Side-chain recognition between a nanobody and a cytochrome b5 domain

The target is a cytochrome b5 heme-binding domain-containing protein from Eutetramitia.

Target sequence: MEQQQATDLSNQPIPDVYFTMEDLAQHKGENDLPIWIGCNGLIFQVSEEKREMYAPGAGYSVFAGTDATRALAKSSLNAEDLQPYGSLEGLTEKELKTLKQWEDFYKKRYVIVGKIKL

Starting nanobody binder, numbered sequentially like the target: QVQLVESGGGLVQAGGSLKVSCAASGRKFLFLSVAWFRQAPGKEREFVSGINPLGETEYADSVKGRFTISRDNTKNTVSLQMDSLKPEDTAVYYCAADKSISDDLRSPRSYSYWGQGTQVTVSS

A model of the two together, with the target as the first chain:
């Protein structure tokens, strides 16, 4: 068990609040709204420091305001790999391990705002 | 698969500067953690610096304040700017990468892909 600096959010609570894909789509960062990313059933709010990485034209822009579970598992920036949203069907053991690593990576850095209602 | 090619090594006088670069081939650069390791003759390979997909960095104590790692996501490169070079920085510098994100940038066991290395020689 590792004790981390003040920015380590690994022990944060997971709110028992559900949001739809339509709710996620409202969080692409328009009008100074937060950027949300769905990953493995959870919704993460991108930190202010990292917003520009998800902005239109930026490397991770395809993940903004959507469920990125499958794309993260597959290490893919192709929008077609986002679907079917939230499904783990057909993912290999290696892809499931990759997905878990991204979930843990986000849990340490981004606030969890709720869960995805699919 | 990821292929890594280092460049920019060479001979430099102590106190000088040098930039080594690691070019990654493949479509998945934005998902890579990348690190530099170095190995001097007769010594074990040691961690120098690493950078994760979100641009967070780590440095070995021996290079902190002198070396700067950066990534260019448009060119698919990771660079190590080495300033205030000392003779003890002489080594073959290897870049290493992995798609598996972890917080352990320092361990060579974290990396599945390795470049062939580039020689850096710092003369007195």
């Amino acid at each position: 068990m590792e004790q981390q600096q003040a920015t380590d959010l690994s022990n944060q609570p997971i709110p028992d609040v559900y949001f739809t894909m339509e709710d996620l789509a409202q969080h692409k960062g328009e009008n100074d709204l937060p950027i949300w990313i769905g990953c493995n059933g959870l919704i993460f709010q991108v930190s202010e420091e990292k917003r520009e990485m998800y902005a239109p034209g930026a490397g991770y822009s395809v993940f903004a305001g959507t469920d990125a579970t499958r794309a993260l598992a597959k290490s893919s920036l192709n929008a077609e790999d986002l679907q079917p949203y939230g499904s783990l069907e057909g993912l290999t053991e290696k892809e499931l391990k990759t997905l878990k690593q991204w979930e843990d990576f986000y849990k340490k850095r981004y606030v969890i705002v709720g869960k995805i209602k699919l | 698969q990821v292929q890594l090619v280092e460049s920019g090594g060479g001979l430099v006088q102590a106190g000088g500067s040098l930039k080594v670069s690691c070019a990654a081939s493949g479509r998945k650069f934005l998902f890579l953690s990348v690190a530099w390791f170095r190995q001097a003759p007769g010594k074990e390979r040691e961690f120098v610096s690493g950078i994760n997909p979100l641009g967070e960095t780590e440095y070995a104590d021996s290079v902190k304040g002198r070396f700067t790692i950066s990534r260019d996501n448009t060119k698919n490169t990771v660079s190590l700017q080495m300033d205030s070079l000392k003779p003890e920085d002489t080594a073959v510098y290897y870049c290493a990468a992995d798609k598996s994100i972890s917080d352990d940038l320092r361990s060579p066991r974290s990396y599945s892909y390795w470049g062939q290395g580039t020689q850096v020689t710092v003369s007195s």

All structures and binding effects described here are computed estimates that await experimental confirmation.

Following Asp103Leu in the binder's CDR3, the complex shows impaired predicted binding. The aspartate forms salt bridges with target Lys108 and Arg109, whereas leucine finds no lasting partner, and binder Pro53 loses contact with target Trp102. The substitution appears to surrender charge pairing without compensation, so the starting design remains the incumbent, the best design so far.

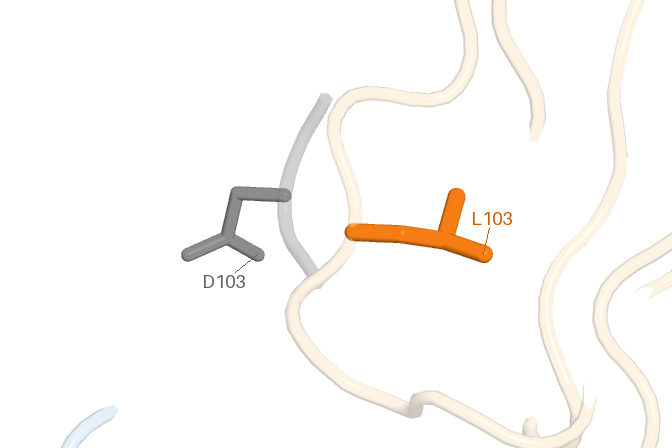
Asp103Leu, with the old side chain gray and the new one orange; target residues, blue in close-ups, are too distant to be drawn here. Each close-up shows one of several predicted models, with close polar atoms joined by dashes; the text counts only contacts that most of the models share.

When Leu54Val is introduced into CDR2, predicted binding is greatly weakened. Valine keeps the backbone hydrogen bond to target Lys50 and lies against Lys50 and Phe105, but loses leucine's contacts with target Met53 and Tyr60. Binder Asp103 also loses its salt bridge to target Lys108. The shorter side chain probably underfills this hydrophobic site.

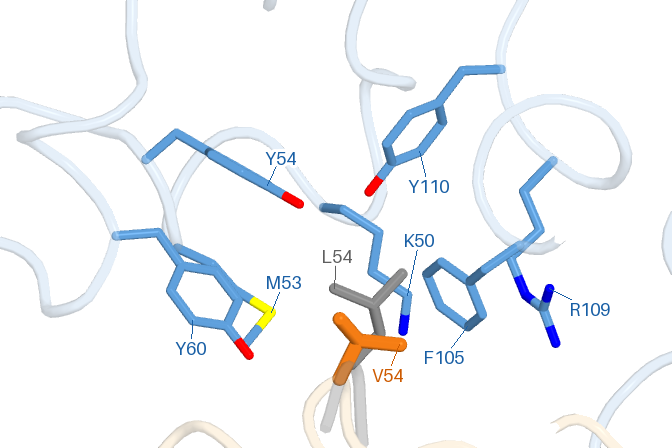
Leu54Val among target Lys50, Met53, Tyr60 and Phe105.

Assuming the binder acquires Ile101Tyr in CDR3, the complex is expected to be less stable. Isoleucine touches both Trp102 and Phe105 of the target, while tyrosine retains only Phe105, suggesting that its ring fits poorly. Binder Lys99 also comes near target Lys94, a potentially repulsive pairing.

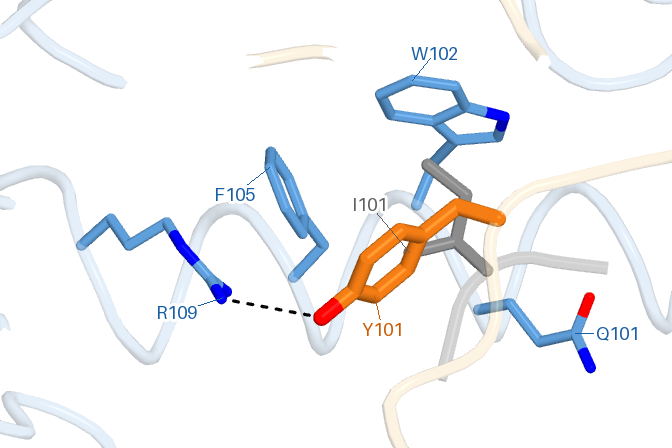
Ile101Tyr beside target Trp102 and Phe105.

Following Lys28Leu and Phe31His in CDR1, together with Leu54Val and Glu56Ile in CDR2, the complex shows severely impaired predicted binding. The original residues engage target Lys74, Trp102, Met53 and Arg109, respectively, among others. The variant cannot be placed reliably on the target, so its contacts explain nothing, although Leu54Val is already unfavorable alone.

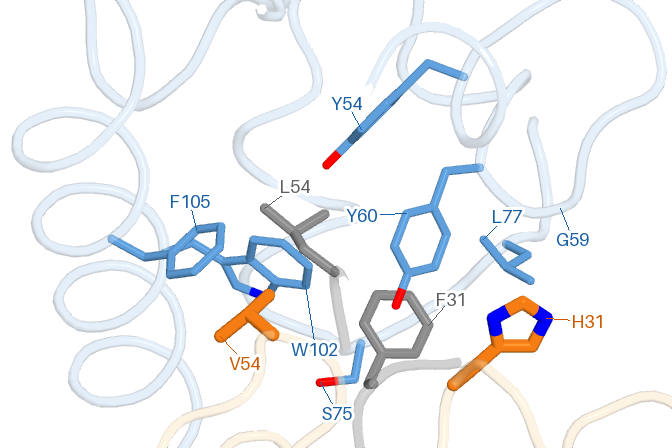
Phe31His and Leu54Val, shown with target Tyr60, Leu77, Trp102 and Phe105.

When Leu30Ser and Phe31Val in CDR1 and Asn52Trp and Leu54Asp in CDR2 enter the incumbent together, modelled binding is much weaker. The binder settles differently: Ser30 keeps just a backbone hydrogen bond to target Tyr60, and Val31 retains only target Leu77 from the phenylalanine's pocket. Binder Trp52 meets target Phe105, as asparagine does, while Asp54 gives up target Met53 and pairs with target Arg109. Lost hydrophobic contact plausibly outweighs that salt bridge, but no single substitution can be blamed.

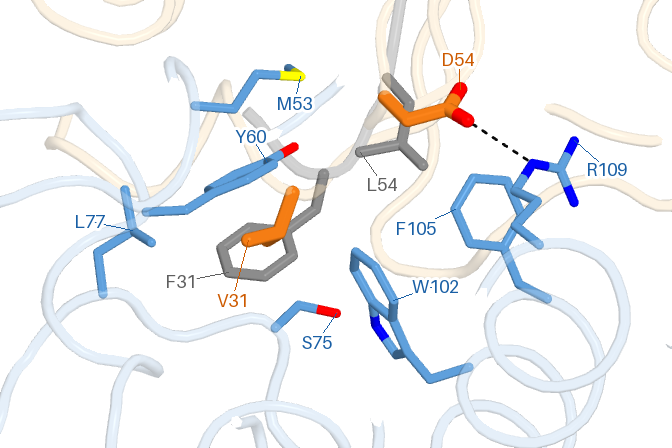
Leu54Asp and Phe31Val with target Met53, Leu77, Trp102 and Arg109.

Assuming the binder acquires Phe31His alone, the complex is predicted to be far less stable. Histidine touches the same target residues as phenylalanine: Phe63, Ser75, Ser76, Leu77 and Trp102. Elsewhere, binder Pro53 gains a backbone hydrogen bond and Lys28 loses a bond to the target backbone. These contacts hardly explain so large an effect; the likelier cause is the cost of burying a polar ring among hydrophobic side chains.

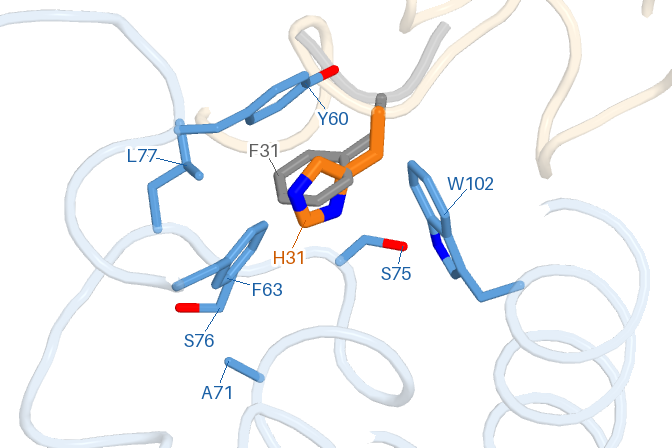
Phe31His surrounded by target Phe63, Ser75, Ser76, Leu77 and Trp102.

Following Ile101Pro in CDR3, the complex shows improved predicted binding. Proline preserves the contacts with target Trp102 and Phe105 and adds target Gln101. Its compact ring seems to suit this helical surface and may also restrain the binder's loop. This variant becomes the incumbent.

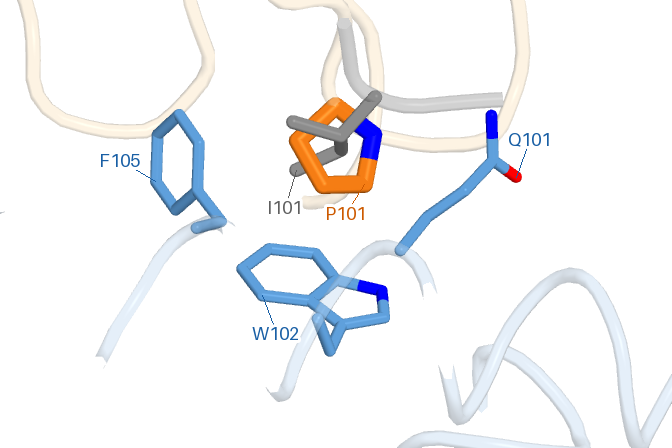
Ile101Pro against target Gln101, Trp102 and Phe105.

When Tyr59Phe is introduced into CDR2, predicted binding is essentially unchanged. Tyrosine only grazes target Glu2, and phenylalanine makes no persistent contact, so the hydroxyl seems to contribute little. The substitution is not kept.

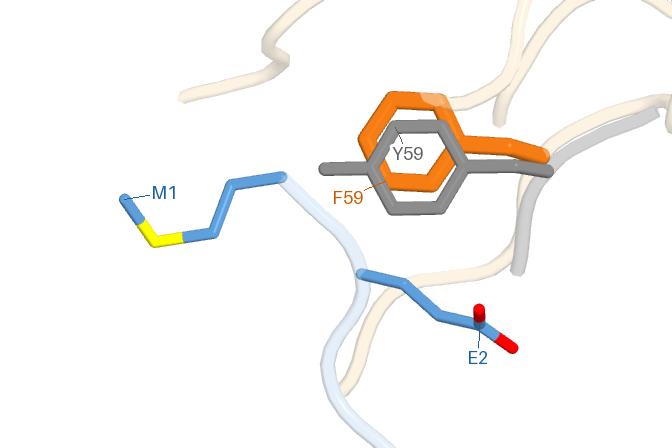
Tyr59Phe near target Met1 and Glu2.

Assuming the binder acquires Phe31Leu, the complex is expected to be about as stable as before. Leucine keeps the pocket contacts and adds target Tyr60, while binder Arg27 takes over from Lys28 in hydrogen bonding to the backbone of target Lys74 and Ser75. The pocket apparently needs hydrophobic bulk more than aromaticity. The incumbent retains Phe31.

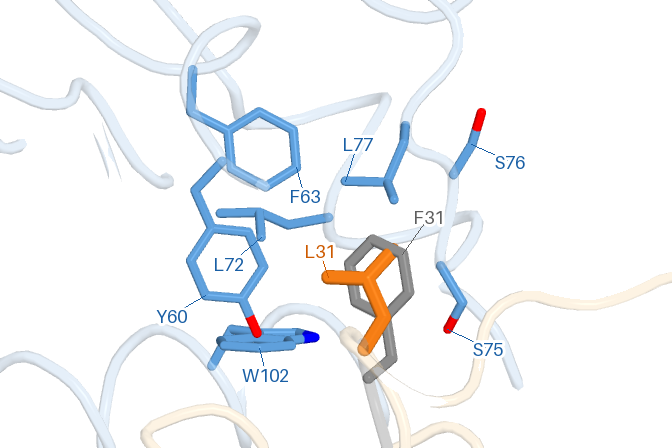
Phe31Leu with target Tyr60, Phe63, Leu77 and Trp102.

Following Leu30Phe, Leu54Val, Thr57Asn and Pro101Ser, spread across the binder's three CDRs, the complex shows sharply impaired predicted binding. Phe30 adds side-chain contact with target Tyr60, and position 57 stays marginal. However, Val54 again loses target Met53, and Ser101 loses target Trp102 and Phe105. Hydrogen bonds from binder Lys28 and Ser100 also disappear. Leu54Val may account for much of the decline, but the shares cannot be separated.

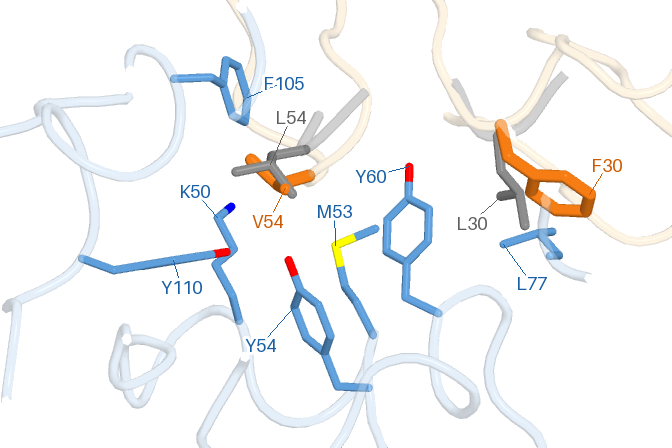
Leu54Val and Leu30Phe with target Met53, Tyr60, Leu77 and Phe105.

When Lys99Leu is introduced into CDR3, modelled binding is improved. Lysine brushes target Ser75, and leucine lightly touches both Ser75 and Thr98, while binder Lys28 and Ser100 each lose a hydrogen bond. The contacts do not account for the gain, though removing a positive charge from the vicinity of target Lys94 may help. Leu99 joins Pro101 in the new incumbent.

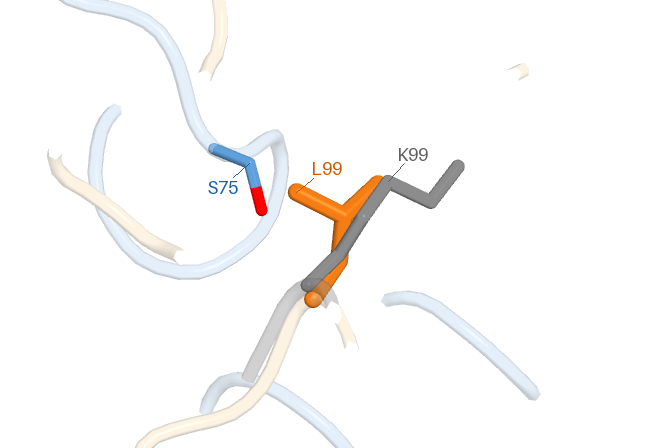
Lys99Leu beside target Ser75.

Assuming the binder acquires Ser112Asp in CDR3, predicted stability stays about the same. Serine has no regular partner, and aspartate only skims target Lys94, probably too loosely for the opposite charges to matter. Binder Ser100 regains its hydrogen bond to target Gln101, but the incumbent stands.

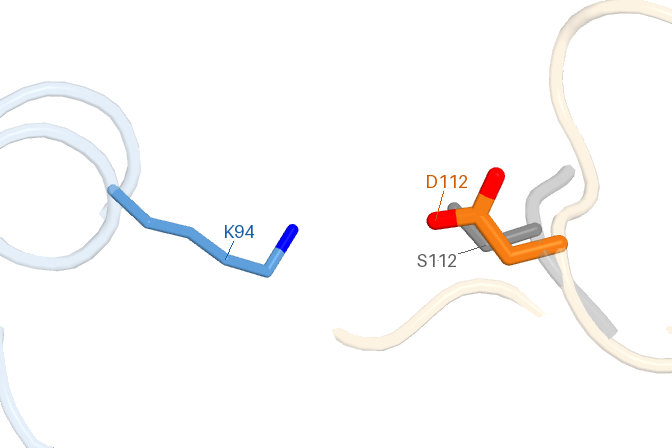
Ser112Asp near target Lys94.

Following Lys28Pro in CDR1, Thr57Asp and Tyr59Val in CDR2, and Asp103Tyr in CDR3, the complex shows improved predicted binding. Pro28 rests against target Leu77, and binder Arg27 replaces the lysine as partner to the target backbone, bonding at Lys74 and Ser75. Binder positions 57 and 59 remain peripheral. Tyr103 trades the salt bridges for contact with target Gln101 and Asp104, including a hydrogen bond to the latter. Unlike leucine earlier, tyrosine thus finds a new polar partner, although the gain belongs to the group. All four substitutions pass into the incumbent.

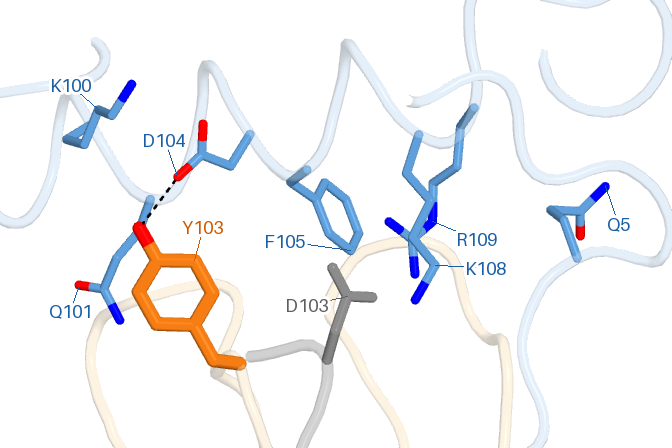
Asp103Tyr with target Gln101, Asp104, Lys108 and Arg109.

When Leu30Val in CDR1, Pro53Ser in CDR2, and Ser102Ala and Tyr103Leu in CDR3 are introduced together, predicted binding is weakened. Val30 keeps leucine's partners, and Ala102 loses only a glancing contact with target Gln101. Ser53 exchanges contact with target Trp102 for a hydrogen bond to target Tyr60, while Leu103 leaves target Gln101 and Asp104 for Phe105. Either exchange could be costly, but neither is isolated.

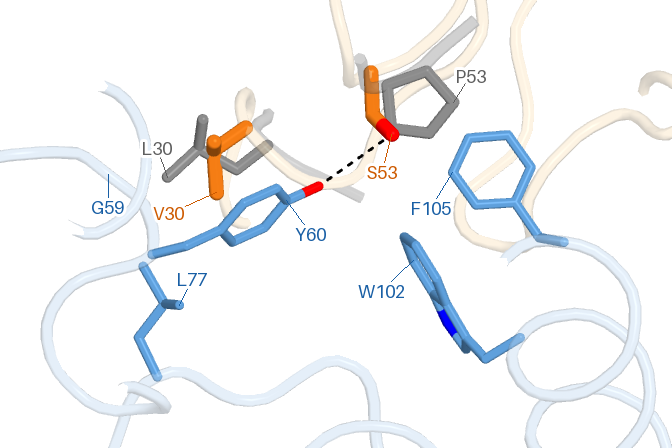
Leu30Val and Pro53Ser with target Gly59, Tyr60, Leu77 and Trp102.

Assuming the present incumbent acquires Phe31Leu, the complex is again expected to be about equally stable. Leucine reproduces phenylalanine's contacts, while binder Pro53 gains a backbone hydrogen bond and Ser100 loses its bond to target Gln101. The pocket's tolerance of leucine thus holds in a second background, and Phe31 stays.

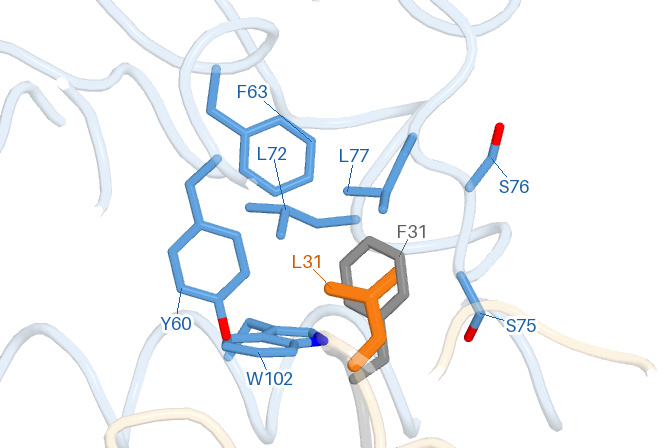
Phe31Leu with target Phe63, Ser75, Leu77 and Trp102.

Following Glu56Tyr in CDR2, the complex shows impaired predicted binding. Glutamate touches target Gln5 and forms a salt bridge with target Arg109. Tyrosine lies against target Lys50 and Arg109 but carries no charge, which suggests that electrostatic pairing is what this position contributes.

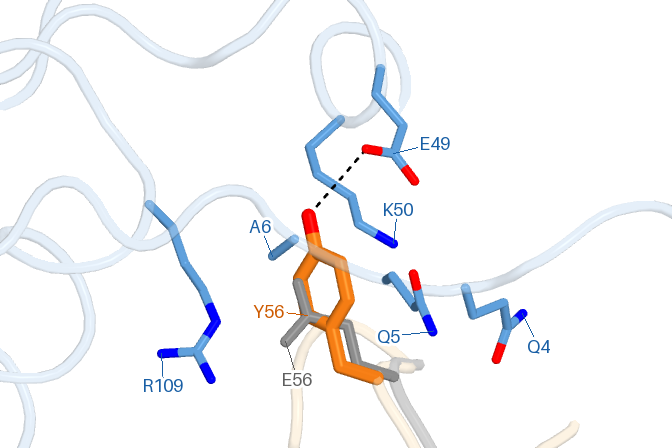
Glu56Tyr near target Gln5, Lys50 and Arg109.

When Leu30Gly is introduced into CDR1, computed binding is weakened. The backbone hydrogen bond to target Tyr60 survives, but leucine's side-chain contacts with target Gly59, Tyr60 and Leu77 vanish. Glycine presumably leaves that surface uncovered and may loosen the loop.

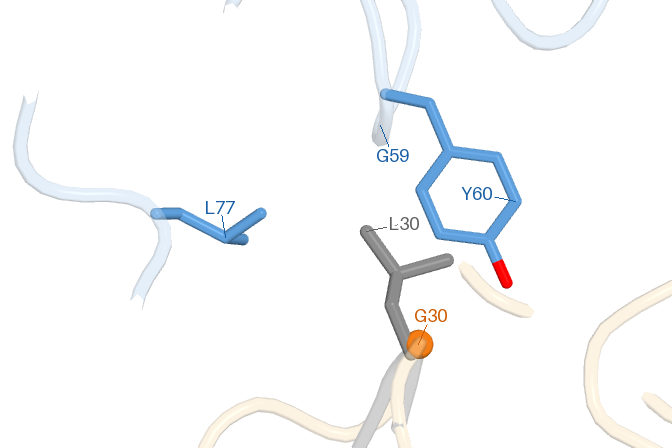
Leu30Gly beside target Gly59, Tyr60 and Leu77.

Assuming the binder acquires Leu30Thr, the complex is predicted to be less stable. Threonine keeps both the backbone bond and side-chain contact with target Tyr60, but loses target Gly59 and Leu77. New contacts from binder Phe31, Leu54 and Glu56 do not compensate. Valine, similar in shape, retained those partners, so threonine's polarity may matter as well as its size.

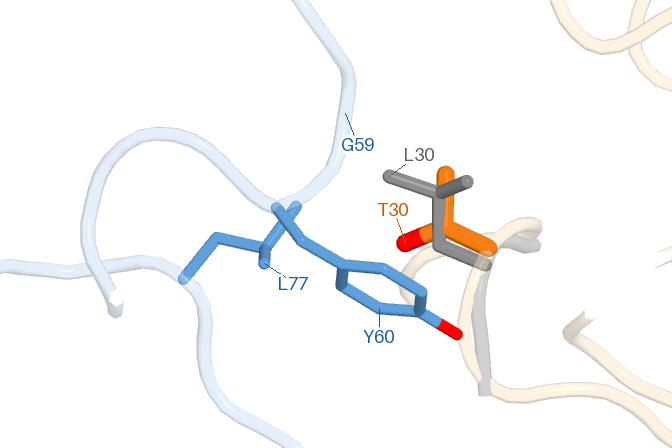
Leu30Thr beside target Gly59, Tyr60 and Leu77.

The best design overall carries Lys28Pro, Thr57Asp, Tyr59Val, Lys99Leu, Ile101Pro and Asp103Tyr. It is predicted to bind far better than the starting nanobody, with a confidently modelled interface.

Final sequence: QVQLVESGGGLVQAGGSLKVSCAASGRPFLFLSVAWFRQAPGKEREFVSGINPLGEDEVADSVKGRFTISRDNTKNTVSLQMDSLKPEDTAVYYCAADLSPSYDLRSPRSYSYWGQGTQVTVSS

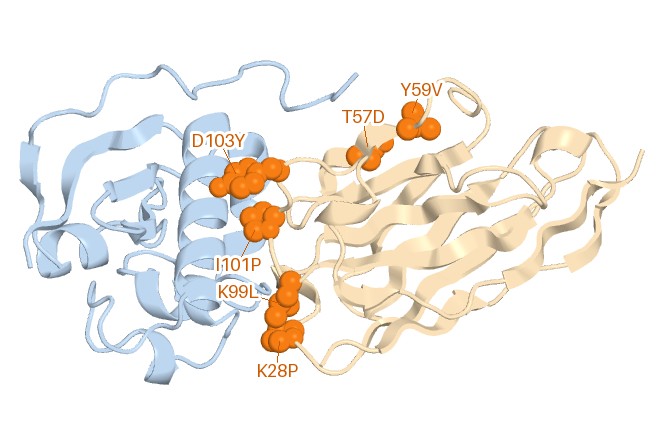
The final complex, with the target pale blue, the binder pale orange and side chains that differ from the start as orange spheres.

Against this target, the predictions favor a binder with a well-fitted hydrophobic center. Binder position 31 needs phenylalanine or leucine in the pocket lined by target Phe63, Leu77 and Trp102. Leucine is preferred at binder position 54, reaching target Met53 and Phe105, and at position 30, covering target Gly59, Tyr60 and Leu77. Proline suits binder position 101, against target Gln101, Trp102 and Phe105, and leucine is favored over lysine at position 99.

Around that center, the predictions favor glutamate at binder position 56, opposite target Arg109. Binder Tyr103, bonded to target Asp104, and Pro28, beside target Leu77, are supported only as part of a group, while binder positions 59 and 112 seem to matter little. The choices to avoid are histidine at binder position 31, valine at 54, glycine or threonine at 30, tyrosine at 56 or 101, and leucine at 103, which gives up a polar interaction without supplying another.